Fitting a minibinder to the helices of a DinB superfamily protein

A helical surface that mixes greasy and charged side chains sets a binder two tasks at once. It has to cover the nonpolar patches, and it has to offer partners to the polar groups it takes away from water. The site here, on a DinB superfamily protein from Sphingobacteriaceae, is such a surface, with leucines, alanines and aromatic rings lying among acids and bases.

Target sequence: MKDQHNTYIFRHIRTAILAFTEALTLKQLNEIPTGFNNNIIWNLGHLVATDQRILYIRSGLQPPVSSEFIGKYQKGTKPEFLIEEKEAIEIKRLLLWSVDRLEEDYNNKIFVNYEEWTTPYGNTISTFEEALAFLPFHEGLHRGAIIALKRHL

Starting binder sequence: MDFLYASYKGLYVFFYEDDDKYLVYYYEIKNGDYDSPVEYKKVKYTKKEYDLAKKAFKYLKENPEKFKGSPFDDFKKAVEIIKKLQ

The two are predicted to dock like this:
């Protein structure tokens, strides 16, 4: 556990989110309740797309998750079509797979360079390690959004 | 590519396949506390072990009244039951 500190929190949060949403139907995952601009399934996909962008693209690497997926769920997007069950299952699989792939890639030392950027909160992320430390905050933000969405189903 | 997960009395079991890797994650949500899940185990199985675990978990969920232990102990008992039936 100590030797996997960098991915422990990341995996922990995602398994909790998956457990919290286990009983939701496909219809509920797709629902955009009154007063909301997105749905639970979009938030799940967004978590994957964001880590691919901030960890891999900002490192000058080709992300292991497809550019089509990233483009569908990245910042600035919203649900435009109903997601079918096969895609919902794939999004949930990617939530765990991407953490396992990140752990493997990190241990293989592929993250050498990092293109710095400034978050919407004004702080600058200049290294891969800073990006990895930022992601639990982002995960928590979207976990909170999922909790709020679920209460309106 | 195979992915599924389900729960039994707070034990969450995630089954997924990545290439030739067969991974099973065991997590527990205690007392409804989704903010503090407990990681039980992450295991890489052979395909035979993976398929057995999936059958055992299904049996466990369909027959909860036959088990009186902790959720993980109940799962282990279900594995032994399925082994004997095959």
């Amino acid at each position: 556990m100590k030797d996997q500190h960098n991915t422990y929190i990341f995996r922990h949060i995602r398994t909790a989110i998956l457990a919290f949403t286990e009983a939701l139907t496909l219809k509920q995952l797709n629902e955009i309740p009154t007063g909301f601009n997105n749905n639970i399934i979009w938030n799940l996909g967004h978590l994957v797309a964001t880590d691919q962008r901030i960890l891999y693209i900002r490192s000058g690497l080709q992300p292991p998750v497809s550019s089509e997926f990233i483009g569908k769920y990245q910042k600035g997007t919203k649900p435009e079509f109903l997601i079918e069950e096969k895609e919902a299952i794939e999004i949930k699989r990617l939530l765990l797979w991407s953490v396992d792939r990140l752990e493997e890639d990190y241990n293989n030392k592929i993250f050498v360079n990092y293109e710095e950027w400034t978050t919407p909160y004004g702080n600058t992320i200049s290294t891969f390690e800073e990006a990895l430390a930022f992601l639990p905050f982002h995960e928590g933000l979207h976990r909170g959004a999922i909790i709020a969405l679920k209460r309106h189903l | 590519m195979d992915f599924l997960y389900a729960s039994y009395k707070g034990l969450y079991v995630f089954f997924y396949e990545d290439d030739d890797k067969y991974l099973v994650y065991y997590y527990e949500i205690k007392n409804g506390d989704y903010d503090s899940p407990v990681e039980y185990k992450k295991v890489k199985y052979t395909k035979k072990e993976y398929d057995l675990a999936k059958k055992a978990f299904k049996y466990l969920k369909e027959n909860p009244e036959k088990f009186k232990g902790s959720p993980f102990d109940d799962f282990k008992k279900a594995v032994e039951i399925i082994k004997k039936l095959q």

The 86-residue binder meets these helices with four strands and some loop residues. All structures and binding effects described here are computed, and none is measured. Each variant makes one mutation in the binder and is compared with the current lead, which is at first the starting design.

1. Y16H changes a tyrosine on the binder's second strand that rests against the target's Leu96 and Trp97 and hydrogen bonds to its Asp100. In the prediction, the change seems to hurt badly. No reliable bound arrangement emerges, so there are no new contacts to read. Histidine is shorter and more polar, and may be unable to cover the nonpolar pair while reaching the acid.

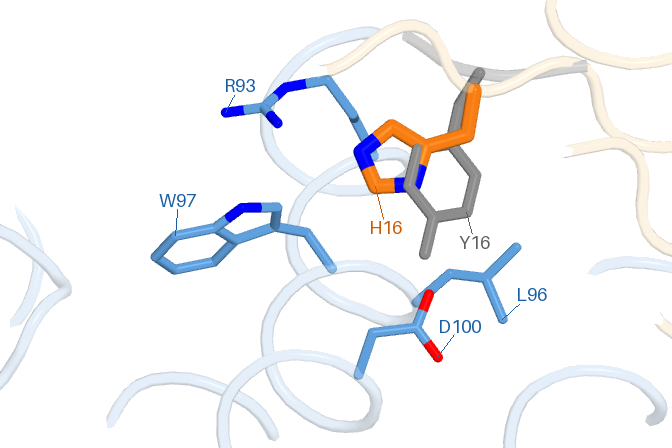
Y16H laid onto the earlier design's pose near the target's Arg93, Leu96, Trp97 and Asp100, with the old side chain gray, the new one orange and target residues blue. These views use one predicted model apiece and draw its polar contacts as dashes; some don't hold up in repeat predictions, and the text doesn't count them.

2. K21I replaces a third-strand lysine that forms a salt bridge with the target's Glu104. It seems to diminish predicted affinity sharply, and the model cannot place the binder with confidence. Isoleucine has no charge to offer, so leaving Glu104 without a partner is one possible cause.

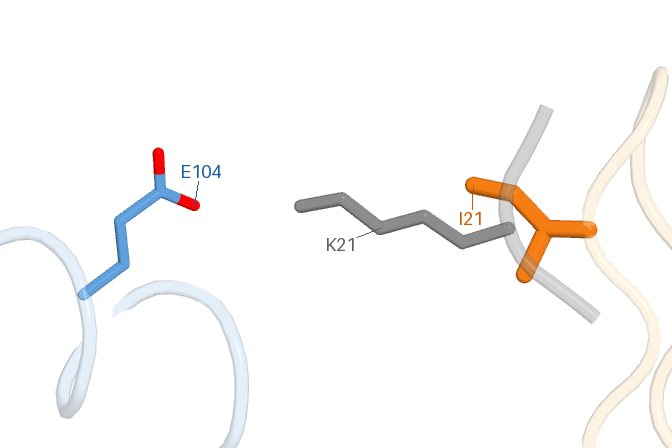
K21I with the target's Glu104.

3. S36P alters a loop serine that has no consistent contact with the target. Per the model, it probably lowers affinity a great deal, and the docking becomes uncertain. Contacts do not explain this. Proline restricts the backbone and might distort a loop in which the binder's Asp35 and Pro37 both touch the target.

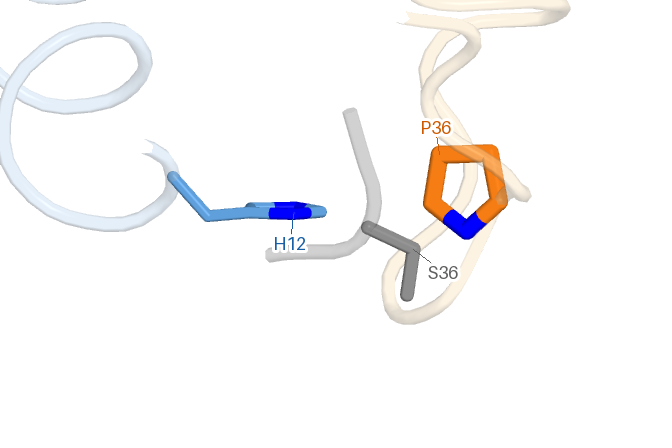
S36P overlaid on the earlier design's pose, with the target's His12.

4. M1E swaps the binder's first residue, a methionine lying against the target's Arg93, for an acid. The computed effect on binding is strongly detrimental, with no dependable pose. Glutamate beside arginine sounds attractive, but methionine may be serving as nonpolar cover for the arginine's long side chain, a job that a carboxylate does poorly.

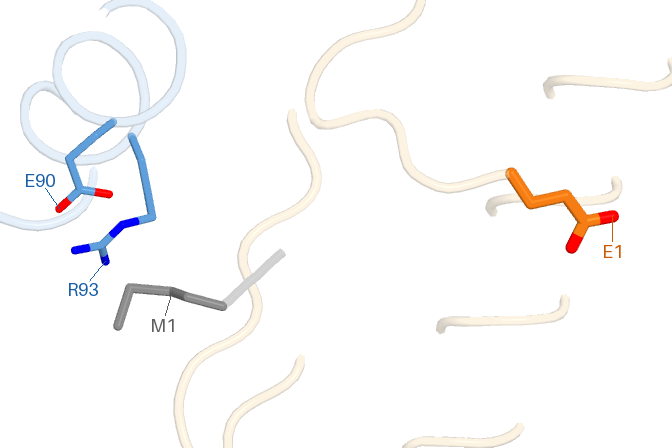
M1E superposed on the earlier design's pose, beside the target's Glu90 and Arg93.

5. D18E lengthens a second-strand aspartate that touches and hydrogen bonds to the target's Trp97. The change seems to hurt predicted binding severely, and the complex is no longer modelled with confidence. The charge is the same, so the extra methylene may simply put the carboxylate in a less suitable place.

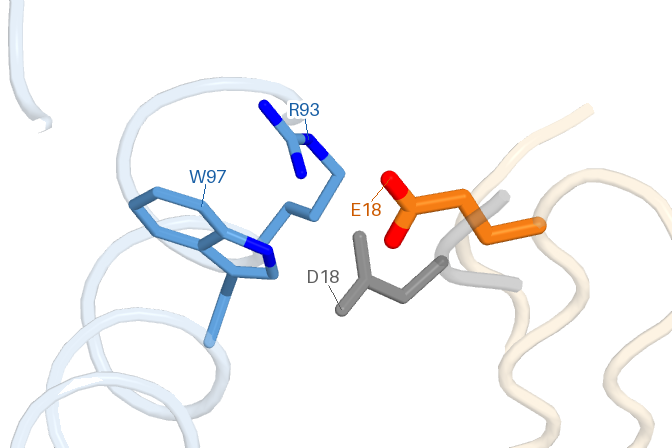
D18E near the target's Arg93 and Trp97.

6. K42R changes a fourth-strand lysine that forms salt bridges with the target's Asp100 and Glu103 while sitting near its like-charged Arg11. It seems to enhance predicted affinity, and the variant becomes the current lead. Arginine keeps both bridges and also lies against Arg11. Its flat guanidinium can stack on another arginine despite their shared charge, especially with acids nearby, which may explain the gain. Other contacts shift too, with the binder's Tyr25 now reaching the target's Leu96.

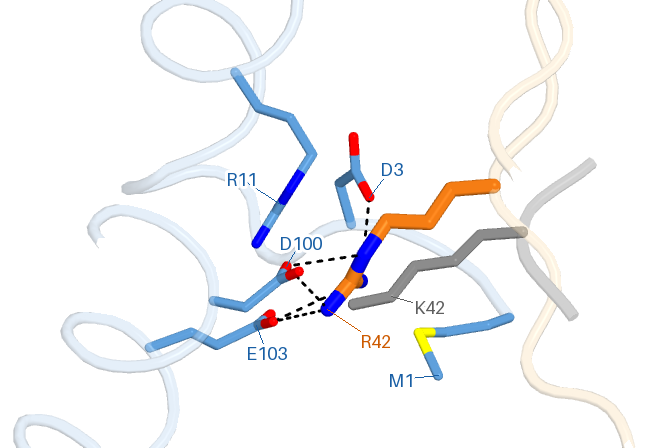
K42R among the target's Met1, Asp3, Arg11, Asp100 and Glu103.

7. D18Y puts an aromatic ring in place of the binder's aspartate that touches and hydrogen bonds to the target's Trp97. Per the model, it probably boosts affinity greatly, and it joins K42R in the current lead. Tyr18 spreads across the target's Trp97, Asp100 and Arg101 and hydrogen bonds to its Glu104. A broad ring with a polar tip likely suits this patch better than either acid does. The binder's Lys21 gives up its salt bridge to Glu104, so that pairing appears dispensable once tyrosine supplies another partner.

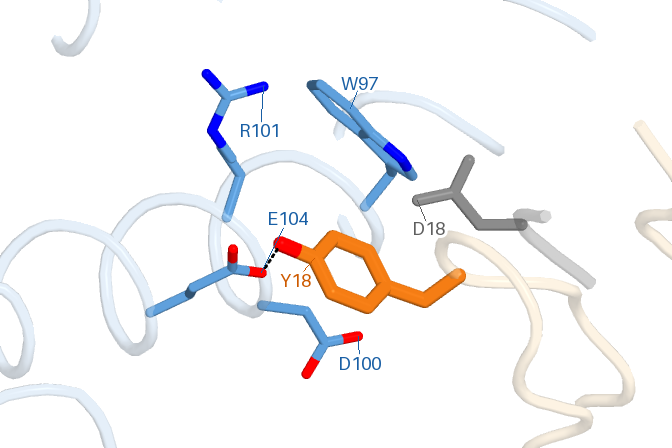
D18Y with the target's Trp97, Asp100, Arg101 and Glu104.

8. Y40F removes the hydroxyl from a fourth-strand tyrosine that, in the current lead, leans on the target's Tyr8 and His12. The predicted effect on binding is favorable, and the mutation is carried forward. Phe40 keeps both neighbors and adds the target's Arg11 and Thr15. The hydroxyl had no hydrogen bond to the target, and shedding it perhaps lets the ring settle more closely against the helix.

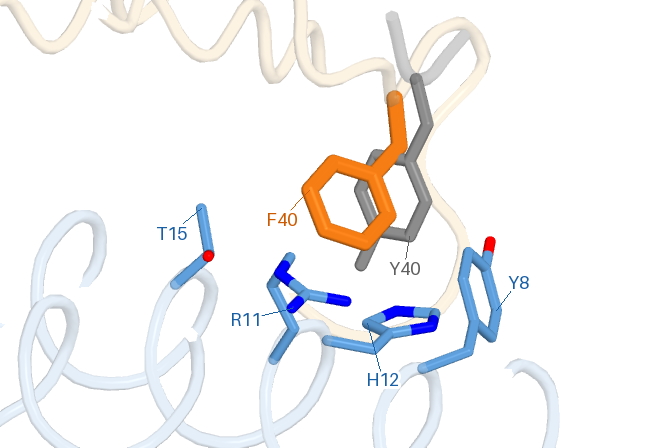
Y40F beside the target's Tyr8, Arg11, His12 and Thr15.

9. K9R exchanges one base for another at a binder loop position with no lasting target contact. The change seems to do essentially nothing to predicted binding and is not kept. Arginine finds no partner either, as one might expect of a conservative swap away from the interface.

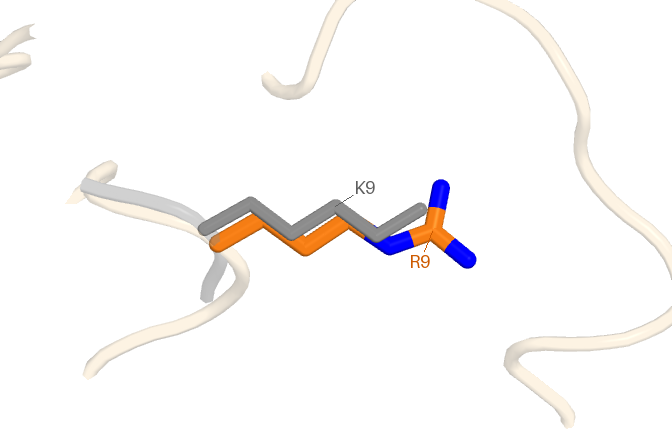
K9R, with no target residue near enough to draw.

10. Y5Q replaces a first-strand tyrosine that touches the target's Leu18 and Glu22 and hydrogen bonds to the Leu18 backbone. It seems to leave predicted affinity about intact, and the current lead stays. Gln5 lies against the target's Glu22 and Lys92, hydrogen bonding to the backbone of the former and to the latter. These new polar contacts plausibly make up for the missing ring.

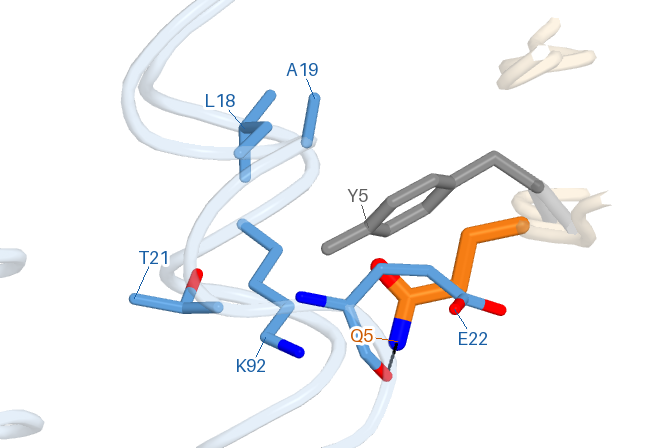
Y5Q with the target's Leu18, Ala19, Thr21, Glu22 and Lys92.

11. D35H changes a loop aspartate that forms a salt bridge with the target's Arg143. Per the model, it probably lowers affinity by a wide margin. His35 makes no steady contact, and the binder's Tyr27 loses a hydrogen bond to the target's His12. Histidine cannot supply the negative charge, which suggests that the ion pair helps anchor this loop.

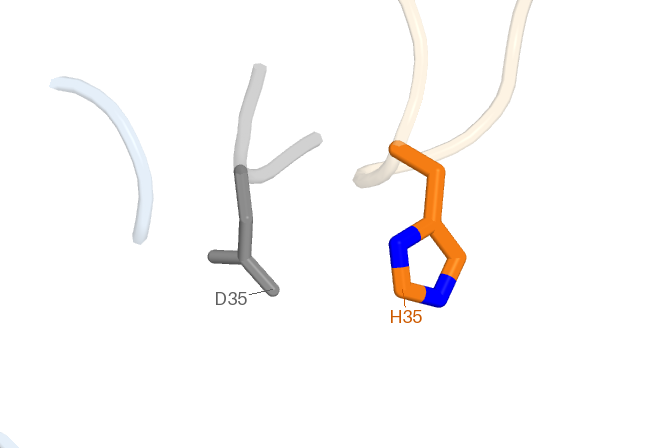
D35H with the previous binder laid onto the new pose and no target residue close enough to show.

12. F40L trades the binder's ring that touches the target's Tyr8, Arg11, His12 and Thr15 for a branched aliphatic side chain. The modelled effect on binding is detrimental. Leu40 holds none of those contacts consistently. Since tyrosine and phenylalanine both reach the helix, the position seems to need the length and flat face of a ring as well as nonpolar character.

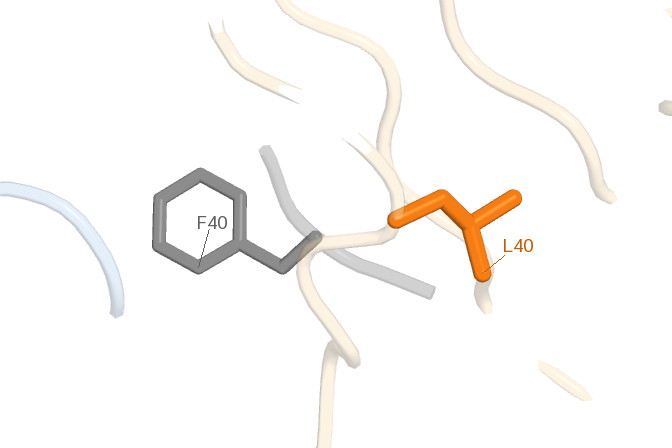
F40L with the previous binder superposed on the new pose and no target residue within drawing range.

13. Y12T shrinks a second-strand tyrosine that lies over the target's Ala19 and Glu22. The change seems to hurt predicted binding. Thr12 still touches Ala19 but no longer meets Glu22. Threonine is generally comfortable in a strand, yet here it is probably too short to cover both residues.

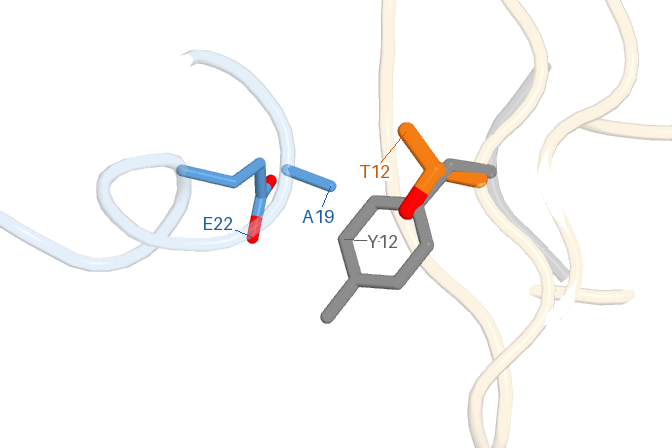
Y12T beside the target's Ala19 and Glu22.

14. Y34L replaces a loop tyrosine that nestles against the target's Ala19 and Phe20. It seems to diminish predicted affinity steeply. Leu34 touches the same two residues, so its own contacts do not account for the drop. The ring may fit them better or help shape the loop. Elsewhere, the hydrogen bond from the binder's Tyr27 to the target's His12 disappears.

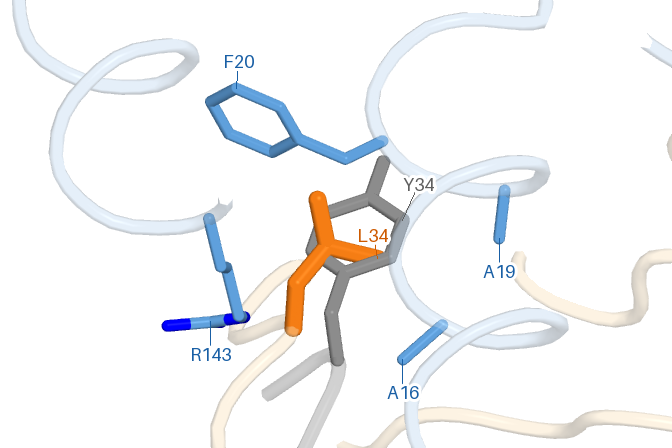
Y34L near the target's Ala16, Ala19, Phe20 and Arg143.

15. Y27L changes a third-strand tyrosine that spans the target's His12, Thr15, Ala16 and Ala19 and hydrogen bonds to His12. Per the model, it probably lowers affinity. Leu27 retains only Thr15 and Ala16, the middle of that stretch. Small target side chains leave a shallow surface that a large ring can lie along, and leucine likely falls short in both reach and hydrogen bonding.

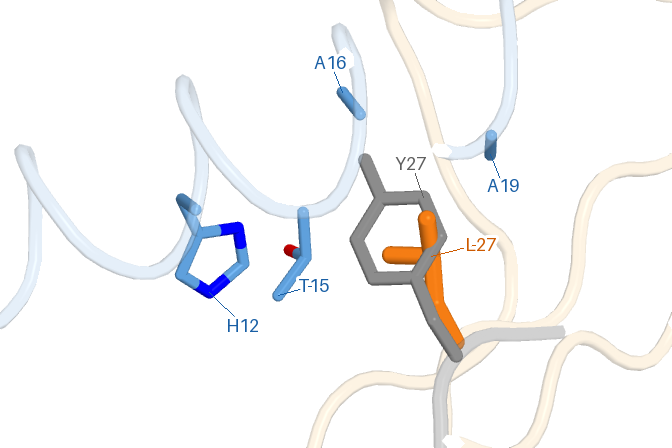
Y27L with the target's His12, Thr15, Ala16 and Ala19.

16. S7T adds a methyl group to a first-strand serine that, in the current lead, only grazes the target's Glu22. The predicted effect on binding is detrimental. Threonine brushes Glu22 just as lightly, so the local contacts give no clear reason. The binder's Tyr5 does move from the target's Leu18 toward its Lys92, but a similar shift accompanies the favorable K42R mutation.

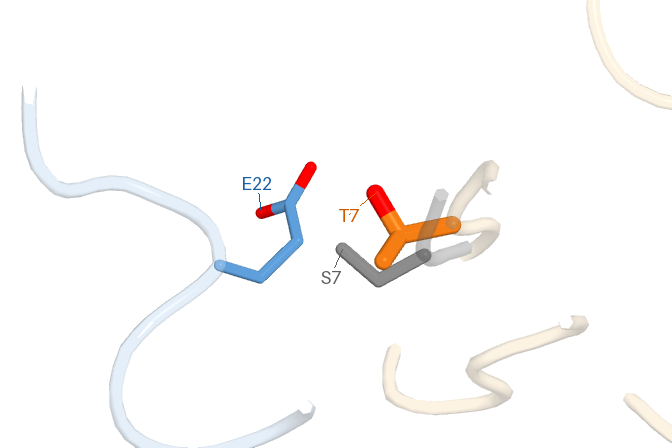
S7T next to the target's Glu22.

17. Y34E puts an acid where the binder's tyrosine meets the target's Ala19 and Phe20. The change seems to hurt predicted binding. Glu34 has no stable contact, and the binder's Tyr27 and Pro37 both lose touch with the target's His12. A carboxylate is a poor match for a nonpolar patch, but leucine also loses ground here while keeping its contacts. The likelier common explanation is that something about the tyrosine itself matters.

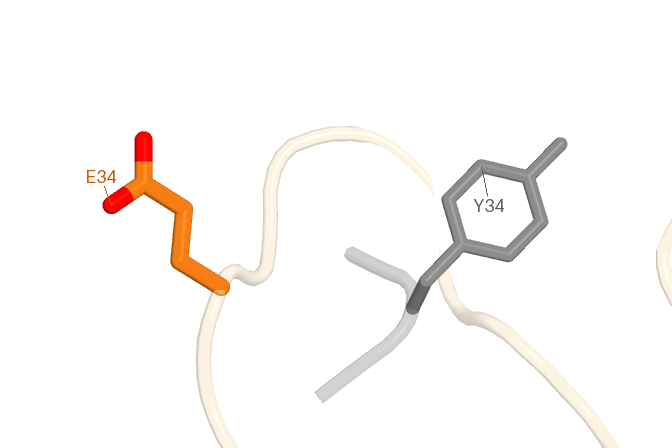
Y34E with the earlier binder overlaid on the new pose and no target residue near enough to appear.

18. Y16W enlarges the binder's ring that rests on the target's Leu96 and Trp97 and hydrogen bonds to its Asp100. It seems to diminish predicted affinity drastically, leaving no trustworthy pose. With both the smaller histidine and the larger tryptophan faring so poorly, this position appears to depend on tyrosine's particular size and the placement of its hydroxyl.

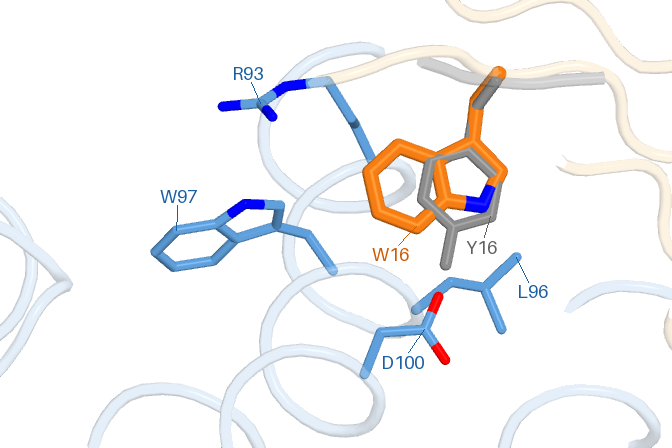
Y16W near the target's Arg93, Leu96, Trp97 and Asp100.

The best design overall carries D18Y+Y40F+K42R. It is predicted to bind far better than the starting design, and its interface is modelled with confidence.

Final binder sequence: MDFLYASYKGLYVFFYEYDDKYLVYYYEIKNGDYDSPVEFKRVKYTKKEYDLAKKAFKYLKENPEKFKGSPFDDFKKAVEIIKKLQ

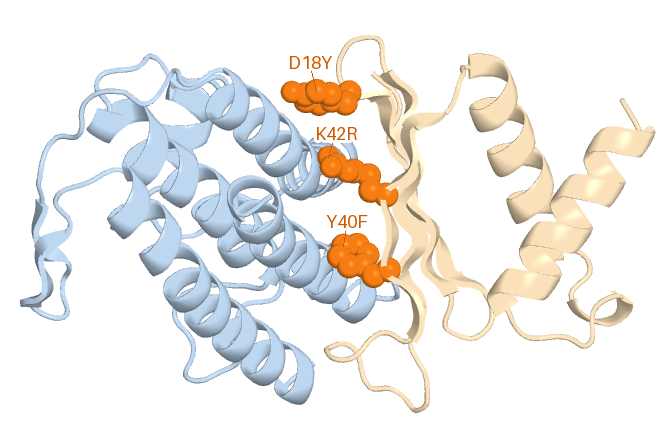
The whole final complex, with the target pale blue, the binder pale orange and the side chains that differ from the start as orange spheres.

For this target, the predictions favor broad aromatic cover with well-placed polar tips. On the binder, that means Tyr16 over the target's Leu96 and Trp97 with a hydrogen bond to Asp100, and Tyr18 extending from the target's Trp97 to Glu104. Along the target's helix from Tyr8 to Phe20 and on to Glu22, they favor tyrosines at binder positions 12, 27 and 34 and phenylalanine at 40. The binder's Phe3, Phe14 and Tyr25 also line the interface, though no variant tests them.

Charges are favored where they have partners: the binder's Arg42 with the target's Asp100 and Glu103, and its Asp35 with the target's Arg143. There is some freedom at binder position 5, which accepts glutamine, and at position 9, which accepts either lysine or arginine.

The predictions argue against replacing the binder's rings at 12, 27, 34 and 40 with smaller side chains, resizing the ring at 16, or putting glutamate at 1, 18 or 34. They also disfavor histidine at 35, proline at 36, threonine at 7 and, at least in the starting design, isoleucine at 21.